The target is a predicted nucleic acid-binding protein from Algoriphagus that contains a PIN domain.

Target sequence: MVKIFLDTNVILDLLGKREPFYEDAKLFLNLHSNGLARLQIAESSLGNLYYLAFNVYKLEYSEFTLSEFITVCDILSAGKEVIYKSLNSNFKDKEDALQYYTALVNRCDFLITRDKKDFKYADEIPVISPKEFFAN

Starting minibinder: QSIEERLEEFFKELADFFDFKSEEEYKKFERRMSGFLSVFASLYRFRDVLSPSRFEELVLEALEIAVSRAREIASGGKDDGLFFIEIAQ

Computed backbone of the complex, before any changes:
């Protein structure tokens, strides 16, 4: 089954229903439901997701909605070796490096992001936007 | 003619072969085929980054899923693919 890693911003588009990006982001849920994909998120992203879900958005997030999203995801751990690799990388944003190397060690097939420039040093996994993924 | 276009034609022929009972059933099948085509197009675009064996494995698995779902829709099966979306609203 295709392993699709979602970066933090794509997850926020989905949970916050942030238009226009939500329209493509929600289609990954359909891929999962149809058995076409496994959705992958980094454990290191959960702190940001908790903060934004419960403290930042004025739109109602429920514990139920976040819990249901996590239920359909694989939560990937980084480990010490991944952390060292990310810190020693050429990435300007080390959190993006941490996401990439977490996806790499967990053998994800795609890394999904709206900003491919932030992942220009990620050359061992296909990097593609939600819009590009669903462009037909 | 692109590979994506040929696959769309193939899946349309499968839908006709299974003789869907209603326009609604055909639209469900078509939406699922759109998901498969998106996965295949993305796998194909990045086939040089993926290994040849991983690319073949994922394409064959996705095709089997598409055929299985078409058979379920043709037999009046449930569309479980919308469960999370219904709850998330």
């Amino acid at each position: 089954m295709v392993k699709i890693f979602l970066d933090t911003n794509v997850i926020l588009d989905l949970l916050g229903k942030r238009e226009p990006f939500y329209e493509d982001a929600k289609l990954f849920l359909n891929l999962h439901s149809n058995g076409l994909a496994r959705l992958q998120i980094a454990e290191s992203s959960l702190g940001n997701l908790y903060y934004l879900a419960f403290n930042v958005y004025k739109l109602e997030y429920s514990e139920f909605t976040l819990s249901e999203f996590i239920t359909v995801c694989d939560i990937l751990s980084a480990g010490k070796e991944v952390i060292y690799k990310s810190l020693n990388s050429n990435f300007k944003d080390k959190e993006d490096a941490l996401q990439y190397y977490t996806a790499l060690v967990n053998r994800c097939d795609f890394l999904i992001t709206r900003d491919k420039k932030d992942f220009k040093y990620a050359d061992e996994i296909p990097v593609i936007s939600p819009k590009e993924f669903f462009a037909n | 003619q692109s590979i994506e276009e040929r696959l769309e034609e193939f899946f349309k022929e499968l839908a006709d072969f299974f003789d869907f009972k209603s326009e609604e059933e055909y639209k469900k099948f078509e939406r699922r085929m759109s998901g498969f085509l998106s996965v295949f197009a993305s796998l194909y675009r990045f086939r040089d980054v993926l290994s040849p064996s991983r690319f073949e494995e994922l394409v064959l698995e996705a095709l089997e899923i598409a055929v299985s779902r078409a058979r379920e829709i043709a037999s009046g099966g449930k569309d479980d693919g919308l469960f999370f979306i219904e709850i998330a609203q």

All structures here are computer models, and the effects on binding are predicted from them rather than measured.

Round 1 makes S38I in the starting design, the first reference. Binder Ser38, on helix 2, rests against target Phe133 and Phe134 and hydrogen-bonds to Asn136. S38I is likely a setback. Isoleucine keeps the ring contacts but cannot make the hydrogen bond, the pose shifts, and binder Val39 leaves target Leu31 and Phe133. The site may have little room for a branched side chain.

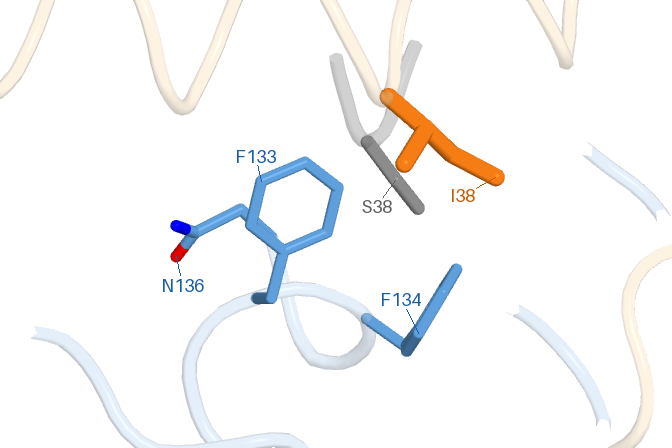
S38I beside target Phe133, Phe134 and Asn136, with the old side chain gray, the new one orange and target residues blue. Each close-up shows one of several predicted models, with close polar atoms joined by dashes; some don't hold up in repeat predictions, and the text doesn't count them.

Round 2 tries R54Y. Binder Arg54, on helix 3, forms a salt bridge with target Asp109. R54Y on the target: probable severe impairment. The variant has no reliable bound position. Tyrosine carries no positive charge, so the lost pairing with aspartate is a plausible cause.

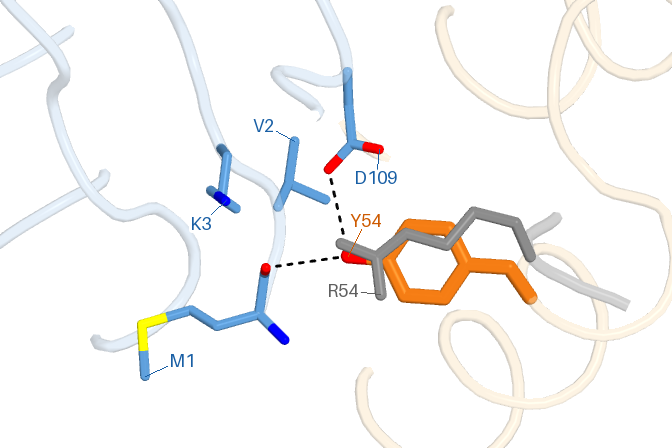
R54Y near target Met1, Val2, Lys3 and Asp109.

Round 3 is R54A+I87T. Binder Arg54 pairs with target Asp109, and binder Ile87, on helix 4, touches target Phe64. The variant's predicted affinity sinks far below the reference. Again the binder cannot be placed with confidence. Both replacements of Arg54 remove its charge, which suggests the salt bridge matters, though I87T may share the blame.

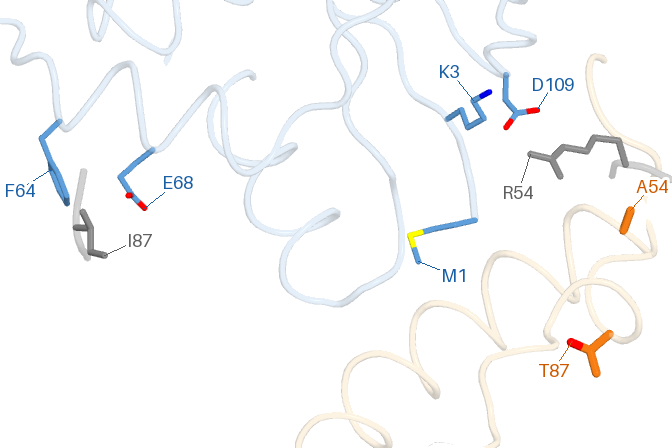
R54A+I87T laid onto the reference pose, with target Phe64, Glu68 and Asp109.

Round 4 is F46Y+L58M. Binder Phe46 lies against target Pro126 and Ile128, and binder Leu58 against target Met1, Val2 and Asp109. The pair is expected to weaken binding greatly. No dependable complex emerges, so contacts cannot show whether the added hydroxyl or the more flexible methionine is responsible.

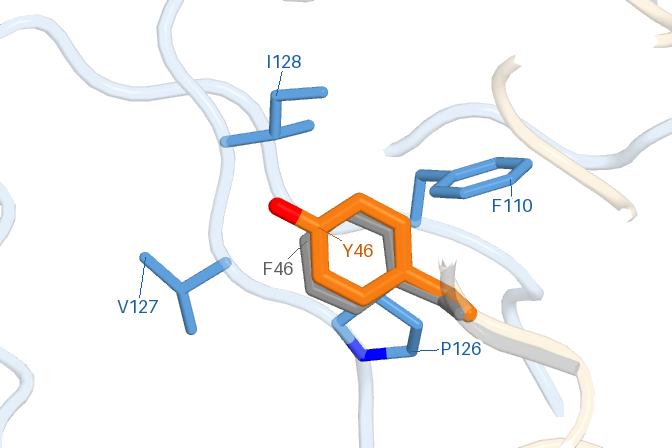
F46Y with target Phe110, Pro126, Val127 and Ile128.

Round 5, F46E+E61M, replaces the same ring along with binder Glu61, which touches target Met1 and hydrogen-bonds to its backbone. F46E+E61M is likely a major setback. The bound arrangement is uncertain. A carboxylate beside nonpolar target residues could be costly, as could losing the glutamate's hydrogen bond.

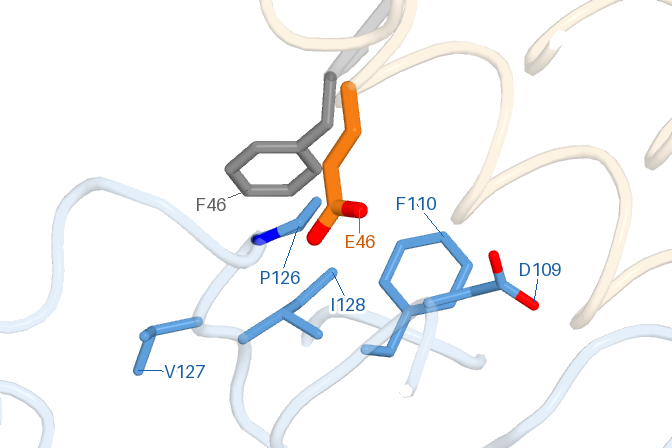
F46E laid onto the reference pose, with target Asp109, Phe110, Pro126 and Ile128.

Round 6 is F46N+L58R. Binder Phe46 still meets target Pro126 and Ile128, and binder Leu58 meets target Met1, Val2 and Asp109. On the target, the pair is a probable improvement, and it becomes the reference. Asn46 sits against target Phe110 and Pro126. Arg58 stays against target Val2 and adds a salt bridge to Asp109, while binder Arg45 loses its bridge to target Glu132 but also moves clear of the like-charged Lys116. Arginine's long stem and charged tip may suit a site that is both nonpolar and acidic, but neither edit is tested alone.

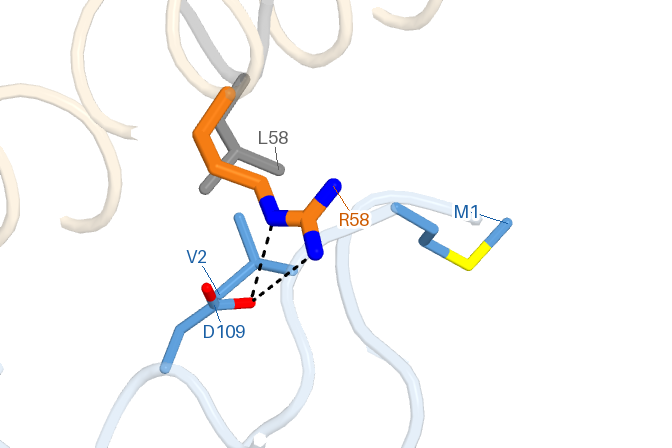
L58R with target Met1, Val2 and Asp109.

Round 7 is R31S+R69Q. Binder Arg31 only grazes target Asn30 and Asn34, and binder Arg69 brushes target Asn34 and Gly35. The variant's predicted affinity rises above the reference, and both edits are kept. Ser31 remains marginal, but Gln69 hydrogen-bonds to the backbone of target Asn34. Binder Arg54 gains a hydrogen bond to the backbone of target Cys108, while binder Val39 loses target Phe133. Shorter, neutral side chains may fit this uncharged patch better.

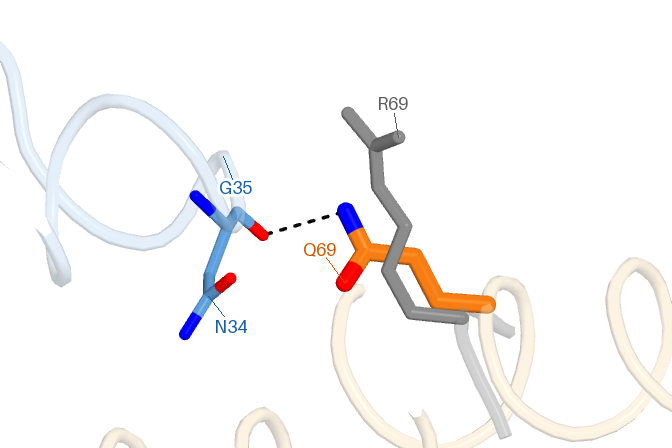
R69Q beside target Asn34 and Gly35.

Round 8 is G35S+V39L. Binder Gly35 hardly reaches target Leu31 and Leu36, and binder Val39 contacts target Leu31. The pair is expected to improve binding and is carried forward. Ser35 hydrogen-bonds to target Asn34, and Leu39 spans target Val2, Leu36 and Phe133. Binder Leu43 picks up target Val2, although binder Ser42 loses a hydrogen bond to the backbone of target Phe133. The new polar link, the fuller nonpolar packing or both could account for the gain.

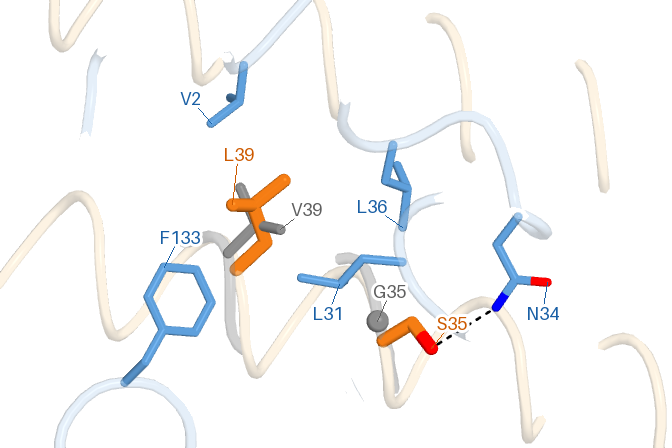
G35S+V39L with target Val2, Leu31, Asn34, Leu36 and Phe133.

Round 9 makes L39F alone, where binder Leu39 sits among target Val2, Leu36 and Phe133. L39F is likely a large setback. The ring keeps those partners and adds target Leu31, but its binder neighbors pay: Ser35 loses its hydrogen bond to target Asn34, Ser42 leaves target Phe110, and Leu43 leaves target Val2. Phenylalanine seems bulky enough to disturb the seating of helix 2.

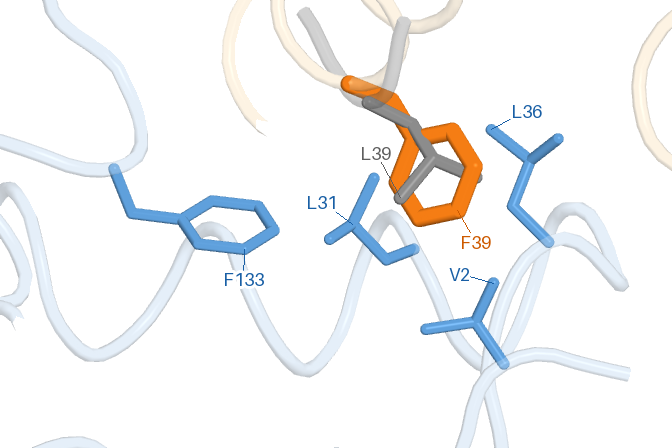
L39F among target Val2, Leu31, Leu36 and Phe133.

Round 10 is V49K+I65L. Binder Val49 touches target Ile125 and Pro126, and binder Ile65 touches target Leu36. V49K+I65L on the target: probable impairment. Lys49 holds only Pro126, Leu65 switches to target Met1, and binder Ser42 loses target Phe110. Thinner nonpolar contact may be the cost, though it cannot be assigned to either edit.

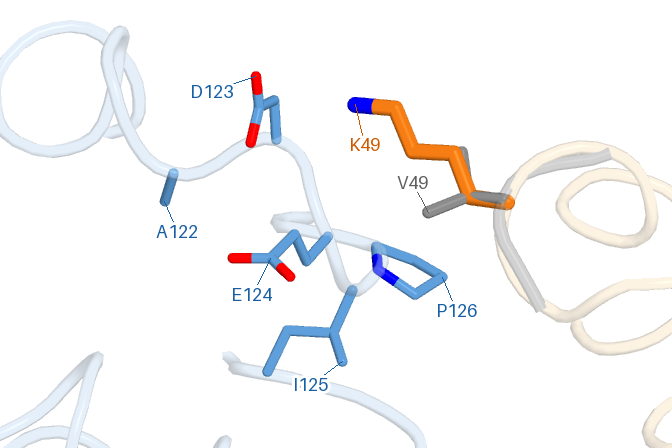
V49K beside the target loop from Ala122 to Pro126.

Round 11 makes R32L. Binder Arg32 lies along target Asn34 and hydrogen-bonds to it. The variant's computed affinity climbs above the reference, which it replaces. Leu32 keeps the contact without the bond, and binder Ser31 now hydrogen-bonds to Asn34 through both its backbone and its side chain. Binder Gln69 trades its bond to Asn34 for simple packing, and binder Leu39 loses target Phe133. Removing the long arginine may let Asn34 settle closer to helix 2.

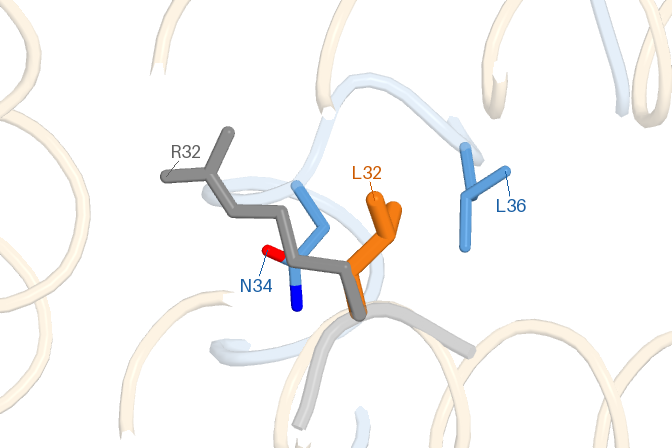
R32L with target Asn34 and Leu36.

Round 12 is F36Y+S42Y. Binder Phe36 leans on target Leu36, and binder Ser42 on target Phe110 and Phe133. The pair is expected to weaken binding sharply. Tyr42 adds target Ile128, but Tyr36 nearly loses Leu36, binder Leu39 parts from it too, and binder Ser31 no longer bonds to target Asn34. Extra bulk at 42 or a hydroxyl at 36 could unsettle the helix.

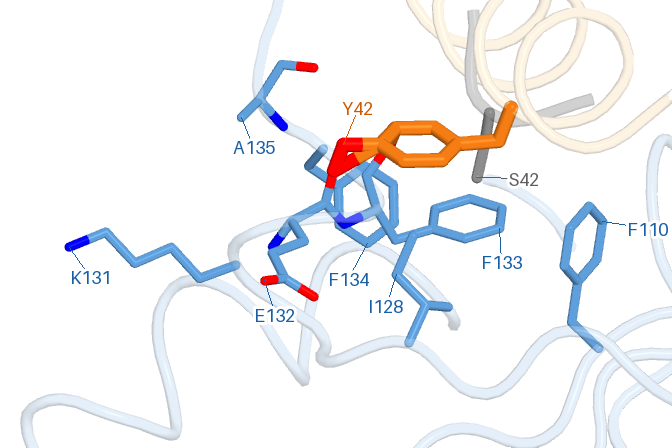
S42Y with target Phe110, Ile128 and Lys131 through Ala135.

Round 13 is E4R+I65L. Binder Glu4, on helix 1, has no lasting partner on the target, while binder Ile65 now covers target Met1, Gly35 and Leu36. E4R+I65L is likely a wash, so the reference stands. Arg4 stays free, and Leu65 keeps only Met1. Binder Ser35 and Glu61 gain packing against target Asn34 and Met1 respectively, while binder Phe36 and Leu43 lose target Leu36 and Val2. These changes may cancel.

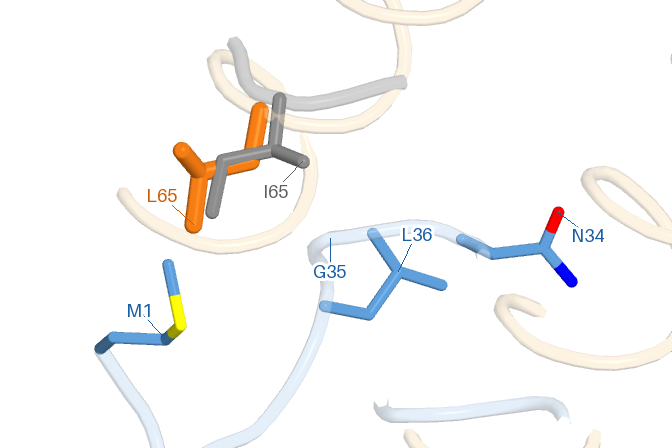
I65L with target Met1, Asn34, Gly35 and Leu36.

Round 14 is V49K+A62L. Binder Val49 contacts target Ile125 and Pro126, and binder Ala62 just reaches target Leu36. On the target, this is a probable wash, and neither edit is kept. Lys49 gives up Ile125, while Leu62 settles against Leu36. Binder Leu39 and Arg58 gain target Phe133 and Met1 respectively, and binder Ile65 loses target Gly35. The added packing brings no clear net benefit.

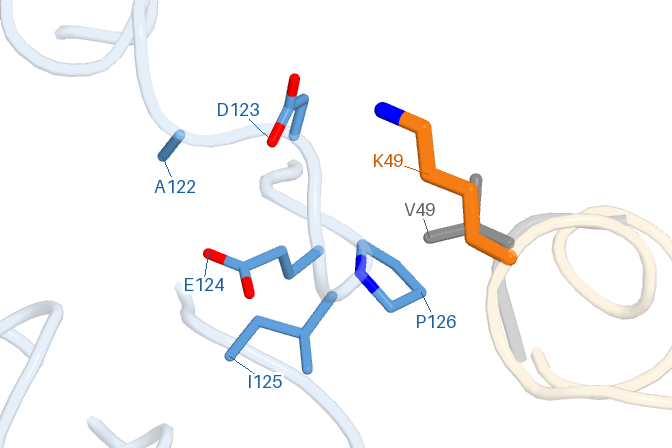
V49K with target Asp123, Glu124, Ile125 and Pro126.

Round 15 is V49K+L60R, combining the same replacement at target Ile125 and Pro126 with an edit to binder Leu60, which has no consistent target contact. Predicted affinity stays level with the reference, which is retained. Lys49 touches both of valine's partners this time, and Arg60 remains off the interface. Lysine's hydrocarbon stem can apparently stand in for valine, but no salt bridge forms with nearby target Asp123 or Glu124.

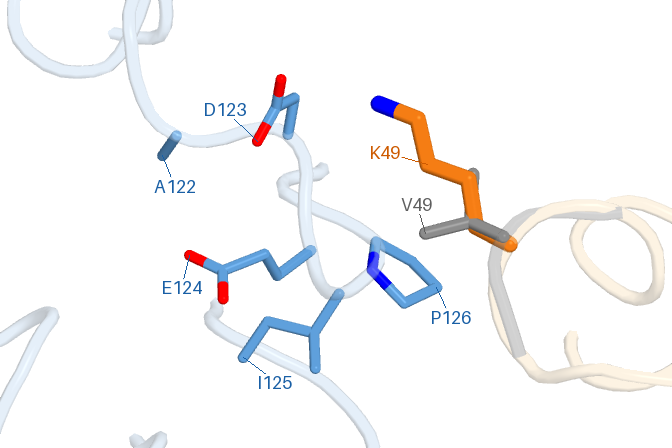
V49K alongside target residues Ala122 through Pro126.

Round 16 makes E4R alone, at a binder glutamate with no regular hold on the target. E4R is expected to leave binding as is, and it is not adopted. Arg4 only skims target Asn136, presumably too lightly to matter. This suggests that I65L is also roughly neutral in round 13. Since V49K and I65L each seem tolerated here, the loss in round 10 may reflect their combination or the earlier reference.

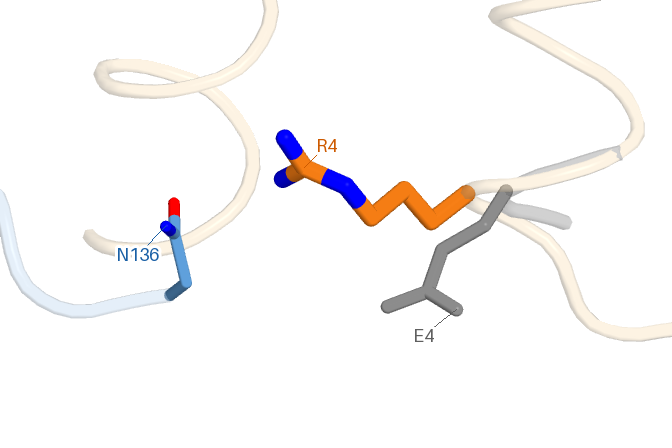
E4R near target Asn136.

The best design is the reference from round 11, R31S+R32L+G35S+V39L+F46N+L58R+R69Q. It is predicted to bind far better than the start, with a confidently modelled interface.

Final minibinder: QSIEERLEEFFKELADFFDFKSEEEYKKFESLMSSFLSLFASLYRNRDVLSPSRFEERVLEALEIAVSQAREIASGGKDDGLFFIEIAQ

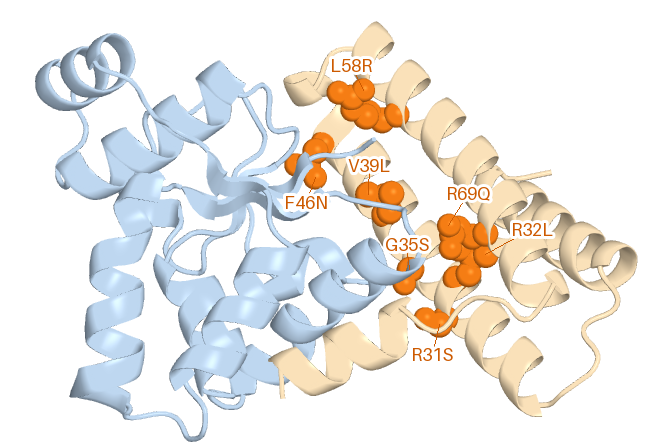
The final complex, with the target pale blue, the binder pale orange and side chains that differ from the start as orange spheres.

The predictions favor an interface carried by binder helices 2 and 3. Target Asp109 is best met by arginines at binder positions 54 and 58. Around target Asn34, they favor neutral binder residues: hydrogen-bonding serines at 31 and 35, leucine at 32 and glutamine at 69. Of the retained edits, only R32L is tested alone.

The nonpolar target surface of Val2, Leu36 and Phe110 suits binder Phe36, Leu39, Leu43 and Ile65. Small serines at binder positions 38 and 42 fit against the target's phenylalanines, and binder Asn46, Val49 and Leu50 cover target Pro126. The predictions argue against replacing binder Arg54 with tyrosine, or placing isoleucine at 38 or phenylalanine at 39. Paired edits also cast doubt on tyrosine at 36 or 42, tyrosine or glutamate at 46, and alanine at 54. Above all, they disfavor bulk on helix 2 that gains a local contact at the expense of its neighbors.